Q: What is the target, and where does the binder sit?

A: It is a heme oxygenase from Planctomycetota, or possibly one domain of it. The site is mostly helical, with aromatic side chains, glycine-rich stretches and several charged residues. The binder is an 89-residue minibinder.

Q: Here is the target sequence: MTHQTQILDAPTSPGIMDRLKSETRSNHDQAEQNGFGMKVMNGGLTEDLYAQHLIAWRRMLAHLEQALRTSDSTLVAATWHEGLAKQPFLDRDLDQLRPGGSPLPPSVATAVQAFNHMVDSYAEEAPECLLGVLYVLEGSTMGGTVMKPRIAKQLGLEDDRGLHYYGCYGKEVGVRFKEFRARMGGSVDGSGTEESIIAAARSTFDRVGDVLRAISDE

And the starting binder: SGEFGLFAFFLQVIDLFEDELELDEFIGEVLDFVDEDPQAMAIIEAVYRGSNDEEPPQEFLERFLRAIEPEPAARALRRVVRRVLRANQ

The predicted pose of the binder on its target:
């Protein structure tokens, strides 16, 4: 980091990334209350539950990433780049674990559809809000690093088989998140869209939590 | 803790890390601690839950250091945490 360049020389007011952290905390904490995460951490994860998780995430991220790519928003264009894409990792994992595909239980599919409907509404009506959705999914990569070895151990997965999503940034997860944080701040701070993006991130934590609880209830 | 497990924890301290390589070192040491110590996630969660939105990141990290002090598996992590705290005084 080259702070001699005087980047962000007016940082005393909270920027979008600081506001996202503080103003989504309750929604984040609620999303963490799910049985899938408990099984990863405490035992009891099955290959079926993990596959359902990957299938759900594949549908959600493919949908979100397509909306980001095709957006006319200058804020989205300033933030999104293909280095953030997760769909290819999920494709690879599912090719390894479910070659030929697999259906989701109806309750999980319904929760995924609710997420995708939210994305469609933002894409049509307020495309900068897609950045709130992206914040939630990009932030999950830092937490996912703790889940990866536990999933591998419980399911007997070796050589990253089925774990490419969880290992997507490897040892660079911190660098990647700091880069994302800088791009979000650079595009969003002072834009007048901050409230809408925060509301979108709160809703996204809620929809993601609904998916995770639907998986764990199965 | 699930897919969002350590995300909120790391966000509490991310502003203390001006050097991106130092952040990745810290993350790596926390992951090693979690892998080696069965109490690690409970400790991390308790430290996180004991904070509010207004706690300064340095105070949060000082509380974390105190919480991991008795844990033998946290030796390397404590070294990194002390270095970060010194750099931010």
């Amino acid at each position: 980091m080259t702070h001699q360049t005087q980047i962000l020389d007016a940082p005393t007011s909270p920027g979008i990334m600081d506001r996202l952290k503080s103003e989504t905390r309750s929604n984040h904490d609620q999303a963490e209350q799910n049985g899938f995460g408990m099984k990863v951490m405490n035992g009891g994860l099955t290959e079926d539950l993990y596959a359902q998780h990957l299938i759900a995430w594949r549908r959600m991220l493919a949908h979100l990433e397509q909306a980001l790519r095709t957006s006319d928003s200058t804020l989205v264009a300033a933030t999104w780049h293909e280095g953030l894409a997760k769909q290819p990792f999920l494709d690879r994992d599912l090719d390894q674990l479910r070659p030929g595909g697999s259906p989701l239980p109806p309750s999980v599919a319904t929760a995924v559809q609710a997420f995708n409907h939210m994305v469609d509404s933002y894409a049509e009506e307020a495309p900068e809000c897609l950045l709130g959705v992206l914040y939630v999914l990009e932030g999950s990569t830092m937490g996912g690093t703790v889940m990866k070895p536990r999933i591998a151990k419980q399911l007997g997965l070796e050589d990253d088989r089925g774990l490419h999503y969880y290992g997507c940034y490897g040892k660079e997860v911190g660098v990647r998140f700091k880069e994302f944080r800088a791009r979000m701040g650079g595009s969003v701070d002072g834009s007048g869209t901050e409230e809408s993006i925060i509301a979108a991130a709160r809703s996204t934590f809620d929809r993601v939590g609904d998916v995770l609880r639907a998986i764990s209830d199965e | 803790s699930g897919e969002f497990g350590l995300f909120a924890f790391f966000l509490q301290v991310i502003d203390l890390f001006e050097d991106e390589l130092e952040l990745d070192e810290f993350i790596g040491e926390v992951l090693d601690f979690v892998d080696e110590d069965p109490q690690a996630m409970a400790i991390i969660e308790a430290v996180y839950r004991g904070s509010n939105d207004e706690e300064p990141p340095q105070e949060f990290l000082e509380r974390f250091l105190r919480a991991i002090e008795p844990e033998p598996a946290a030796r390397a992590l404590r070294r990194v945490v002390r270095r970060v705290l010194r750099a931010n005084q």

How do they meet?

A: All structures and binding effects here are predictions, and none of these binders has been made or tested. Binder helix 1 lays F4, F7 and L11 into the site. Helix 2 lies against the target around V146 and G174, and helix 3 reaches target R25 and D29. Each variant is built on and compared with the baseline, the best design so far. Substitutions are always in the binder.

Q: What does Y to S at position 48 do?

A: It gives a large predicted loss. Binder Y48, in helix 3, rests against target R25 and D29 and hydrogen-bonds to both. Serine is probably too short to do the same, and the variant cannot be placed reliably on the target.

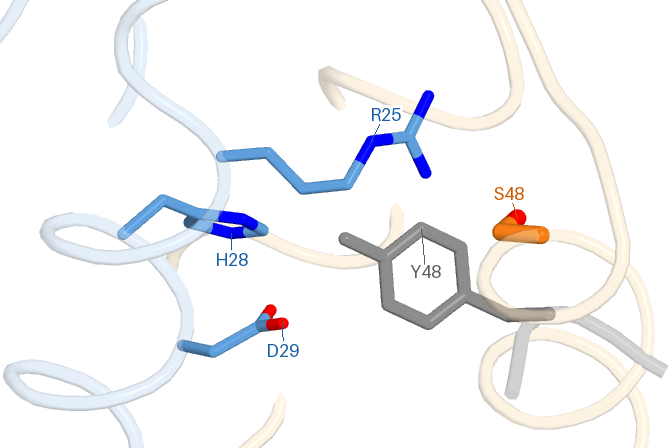
Y to S at position 48, with the old side chain gray, the new one orange, and target R25, H28 and D29 blue. Throughout, dashed lines are the polar contacts of just the one model drawn; the description keeps to bonds found in a majority of the models.

Q: And F to Y at position 17?

A: That is a predicted loss. Either loop residue makes a backbone hydrogen bond to target K178, and the variant adds a salt bridge from binder R49 to target E32. The contacts do not explain the result.

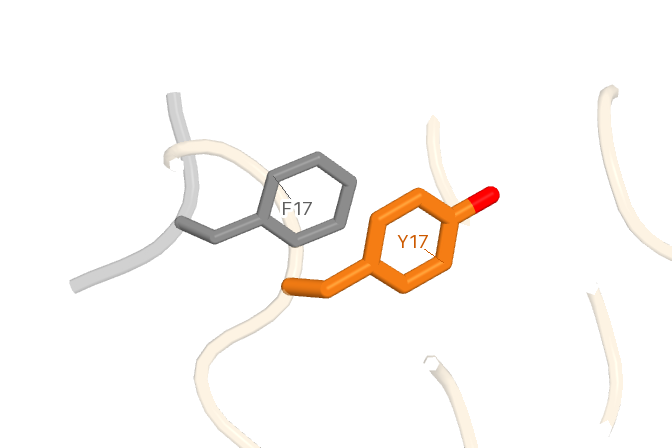
F to Y at position 17, with no target residue near enough to show.

Q: How about D to N at position 24?

A: A loss is predicted. In helix 2, binder D24 hydrogen-bonds to the backbone of target G174 and V175, whereas asparagine bonds to the backbone of target K171. A carboxylate accepts hydrogen bonds well from backbone NH groups, so the neutral amide probably suits this spot less.

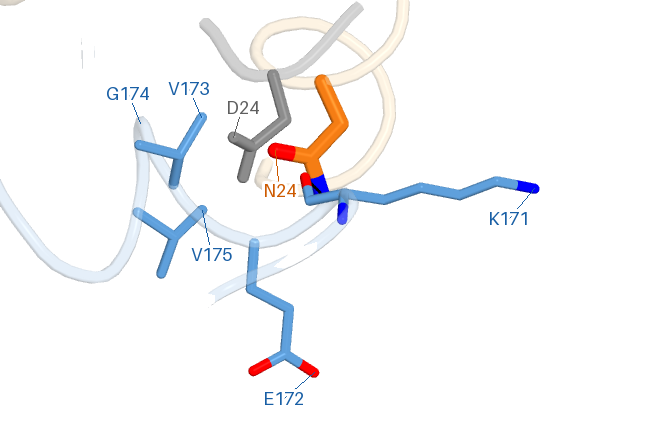
D to N at position 24, beside target K171 through V175.

Q: What about L to W at position 11 with I to W at position 14?

A: Together they bring a predicted loss. On helix 1, position 11 trades target K21 and F177 for H28, Y135, G139 and F205. Position 14 keeps target F177 but trades K178 and R181 for M142 and V173. The binder shifts, and its E3 loses target W57 and M147. The added bulk may displace the helix, though neither substitution is isolated.

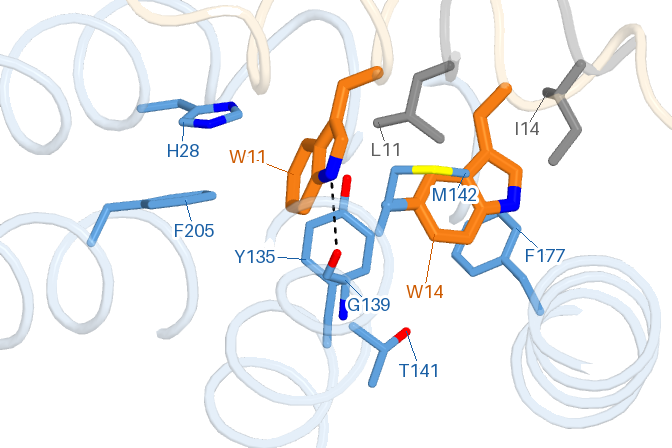
L to W at position 11 and I to W at position 14, among target H28, Y135, M142, F177 and F205.

Q: And D to H at position 24?

A: The predicted loss is large, and no dependable binding arrangement emerges. Like asparagine, histidine lacks the carboxylate that meets the target backbone at G174 and V175, and its ring may also crowd that stretch.

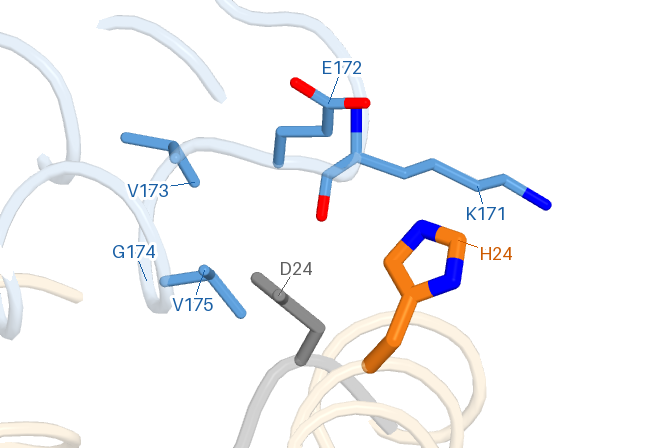
D to H at position 24, beside target K171 through V175.

Q: What happens with N to Q at position 52?

A: It comes out as a predicted loss. Both loop residues only graze target R25, but neighbouring binder D53 loses contact with target S22. The longer side chain may unsettle the loop.

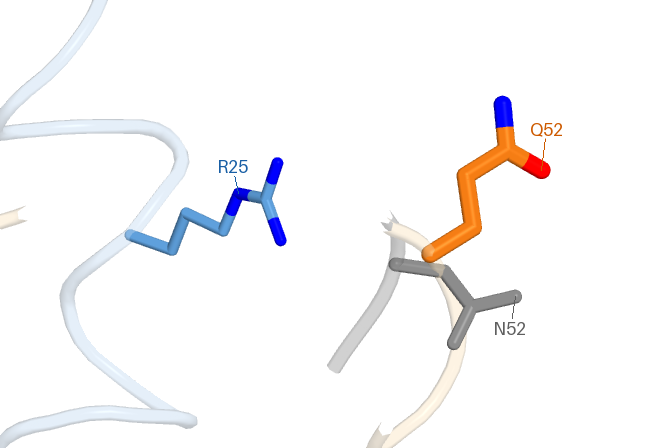
N to Q at position 52, near target R25.

Q: And N to Y at position 52?

A: Predicted binding is about unchanged, so the starting design remains the baseline. Tyrosine gives up the faint contact with target R25 and finds no lasting partner. Binder S51 gains a hydrogen bond to that arginine while binder D53 loses its salt bridge to it, and these may offset each other.

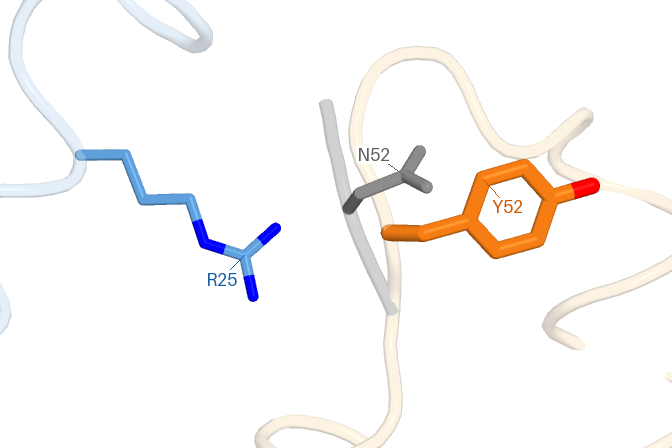
N to Y at position 52, near target R25.

Q: What about L to E at position 11 with R to Q at position 49?

A: This is a predicted gain, and both enter the baseline. Where binder L11 touches target K21 and F177, E11 lies against K21 and Y135 and hydrogen-bonds to that tyrosine. A carboxylate plausibly suits a lysine and a hydroxyl as neighbours. Position 49, in helix 3, only brushes target R25 and D29 either way. Binder F7 also gains target F205, while binder D53 loses its salt bridge. The contacts point toward position 11, but the two effects cannot be separated.

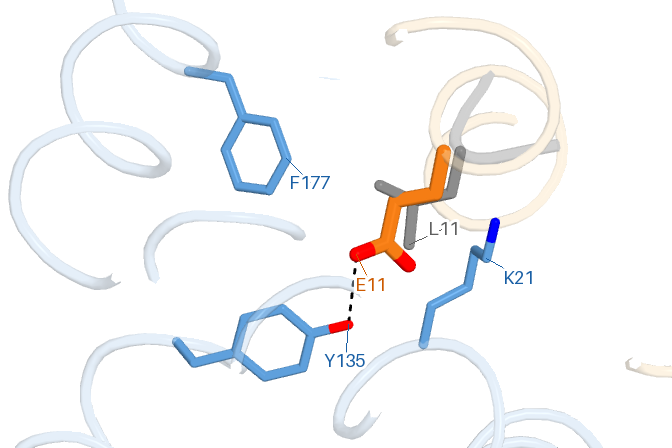
L to E at position 11, with target K21, Y135 and F177.

Q: How does S to F at position 51 fare?

A: It shows a predicted loss. The loop keeps its backbone hydrogen bond to target R25, and binder D53 even regains its salt bridge there, so the contacts leave the loss unexplained.

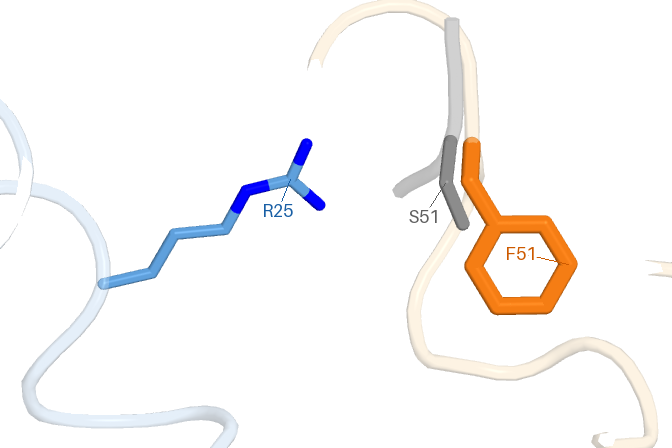
S to F at position 51, beside target R25.

Q: And E to D at position 3 with E to W at position 20?

A: The pair gives a large predicted loss, with no reliable placement. In the baseline, binder E3 in helix 1 touches target S140 and M147 and hydrogen-bonds to Y166, while binder E20 in helix 2 touches target V175. Aspartate may fall short, or tryptophan may not fit, or both.

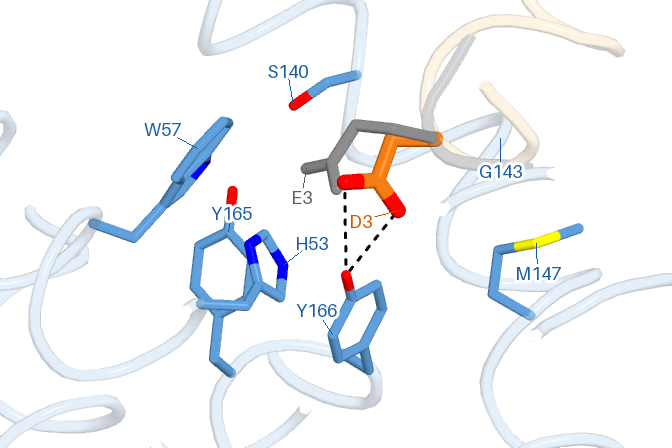
E to D at position 3, among target H53, W57, S140, M147 and Y166.

Q: What about F to K at position 4 with V to L at position 34?

A: A large loss is predicted, and the binder's position becomes uncertain. Binder F4 nestles among target H28, A31, E32, V136, S140, F205 and V208, while binder V34, in helix 2, only skims target V146 and R150. Burying a charge in the largely hydrophobic pocket is the likelier cause, though it is not isolated.

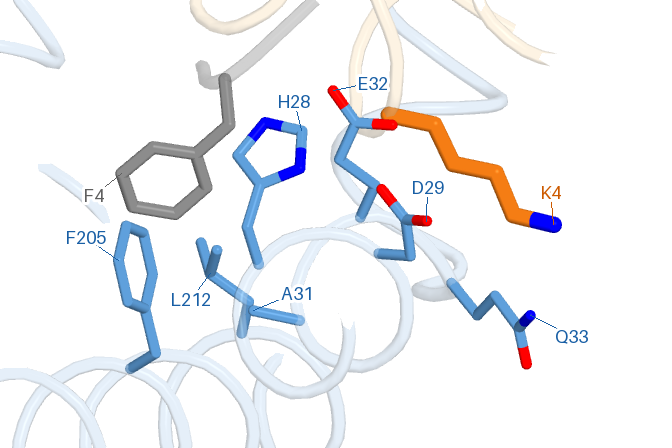
F to K at position 4, overlaid on the baseline's pose, with target H28, A31, E32, F205 and L212.

Q: And E to W at position 18?

A: That brings a large predicted loss, without a trustworthy model of the complex. Binder E18 sits in a loop and hardly reaches target K178, so direct contacts do not account for the size of the effect.

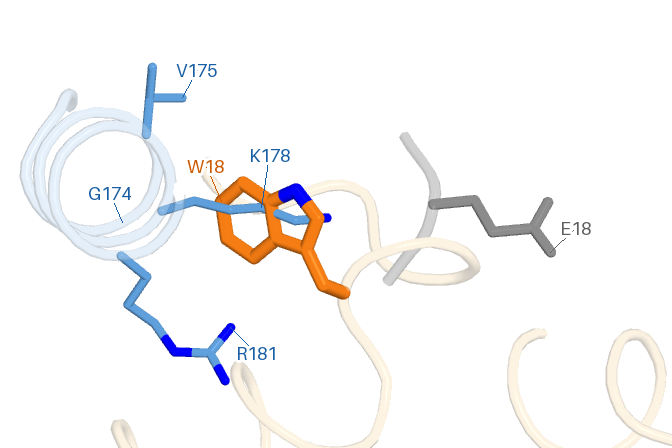
E to W at position 18, overlaid on the baseline's pose, with target G174, V175, K178 and R181.

Q: What about I to W at position 14 with E to M at position 20?

A: The result is a large predicted loss, and no settled arrangement appears. Binder I14 lies against target K178 and R181, and binder E20 against target V175. Both variants with tryptophan at position 14 lose, which suggests limited room, but each carries a second substitution.

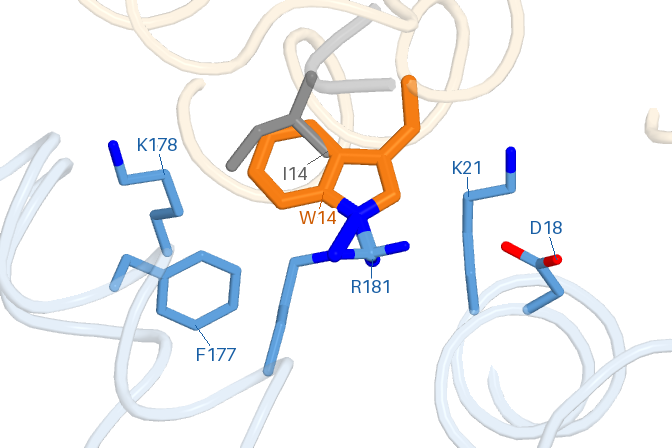
I to W at position 14, with target D18, K21, F177, K178 and R181.

Q: And E to G at position 20?

A: It gives a large predicted gain and joins the baseline. Glutamate leans on target V175, whereas glycine makes only slight contact with target G174, V175 and K178. In helix 1, binder E3, F4 and L6 gain packing against target Y166, L212 and G143 respectively, though in helix 2 binder L31 loses target T145. Glycine usually destabilizes helices, but removing this side chain may let the binder seat better.

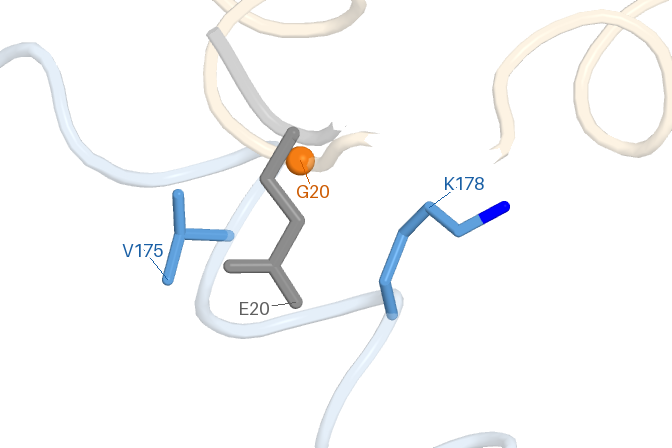
E to G at position 20, near target V175 and K178.

Q: What does E to M at position 3 do?

A: The prediction is essentially level, and the baseline keeps glutamate. Methionine retains target S140 but exchanges G143 and Y166, hydrogen bond included, for W57 and M147. Hydrophobic contact may compensate for the lost polar bond.

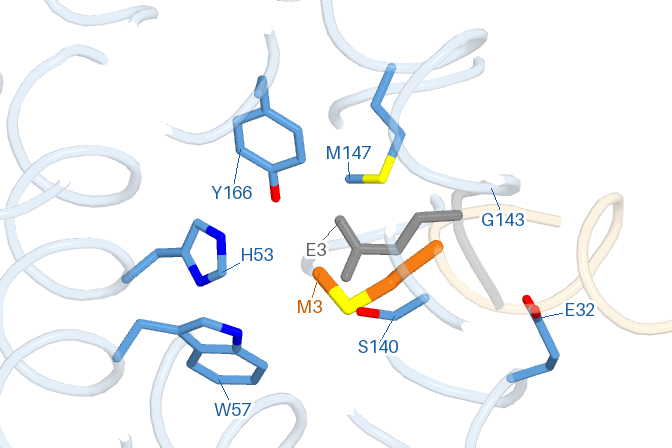
E to M at position 3, among target W57, S140, G143, M147 and Y166.

Q: How about F to Q at position 17 with I to L at position 27?

A: They produce a large predicted loss. Position 17 loses its backbone hydrogen bond to target K178. In helix 2, position 27 keeps target V173 but swaps M142 for G174. Binder F4 also loses target L212, and binder E3 and L6 lose target G143, despite some new contacts elsewhere. Either substitution could be altering how helix 1 sits.

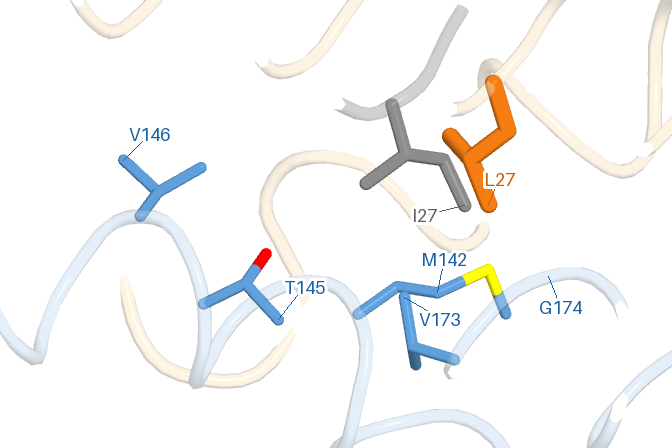
I to L at position 27, with target M142, T145, V146, V173 and G174.

Q: And E to H at position 18?

A: A loss is predicted. The marginal contact with target K178 disappears, and binder L6 loses target M147. Since tryptophan also loses here, a negative charge near that lysine may matter even without a steady salt bridge.

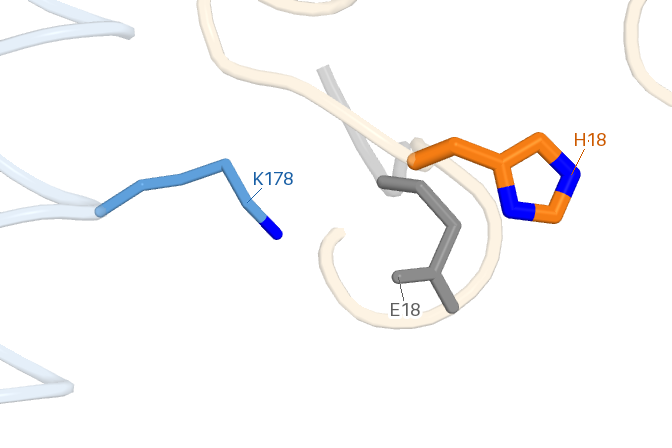
E to H at position 18, near target K178.

Q: What about L to K at position 31?

A: That is a predicted gain, and it is carried forward. Either residue rests on target V146 and P149 from helix 2, and binder V30 now touches target V146 too. Lysine's hydrocarbon stem may preserve the packing while its charged tip faces water.

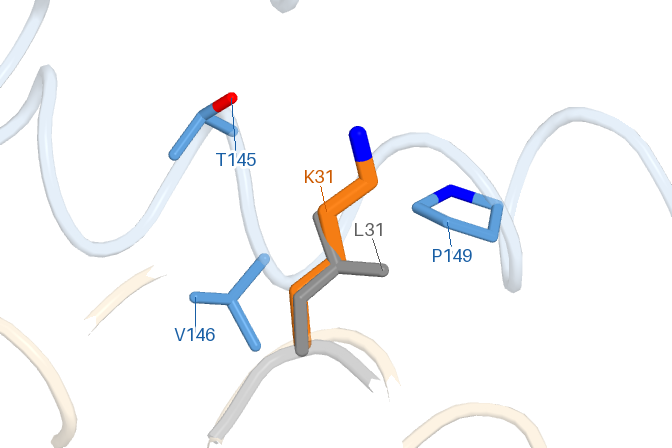
L to K at position 31, with target T145, V146 and P149.

Q: Which design ranks best overall?

A: The best is this sequence: SGEFGLFAFFEQVIDLFEDGLELDEFIGEVKDFVDEDPQAMAIIEAVYQGSNDEEPPQEFLERFLRAIEPEPAARALRRVVRRVLRANQ

It carries L to E at position 11, E to G at position 20, L to K at position 31 and R to Q at position 49. Its predicted gain over the start is large, and its interface is modelled with confidence.

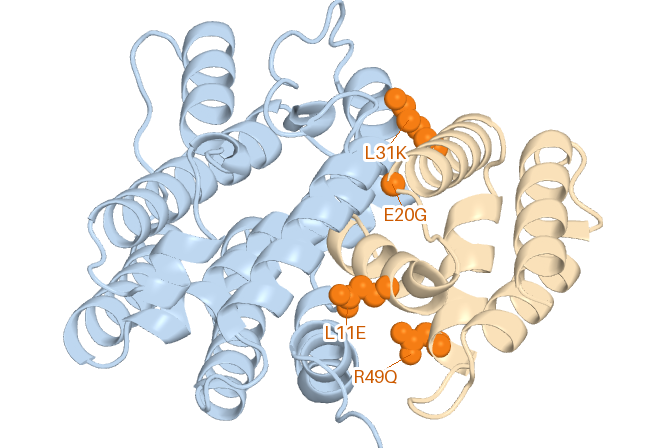
The final complex, with the target pale blue, the binder pale orange and side chains that differ from the start as orange spheres.

Q: What does this target want from a binder?

A: The predictions favor a hydrophobic core on helix 1, with binder F4 in the pocket by target F205 and V208, and binder F7 against target Y135 and F177. Position 3 takes a long side chain, glutamate or methionine. Glutamate at position 11 appears to suit target K21 and Y135, although its gain comes in a pair.

Beyond that helix, they favor aspartate at position 24 against the target backbone around G174, and tyrosine at position 48 against target R25 and D29. Among the residues compared, glycine does best at position 20, lysine at 31, phenylalanine at 17 and glutamate at 18.

They argue against replacing binder D24 or Y48, and against phenylalanine at position 51 or glutamine at 52. With less certainty, because the evidence comes from paired substitutions, they also disfavor a buried charge at position 4 and tryptophan at positions 11, 14 or 20.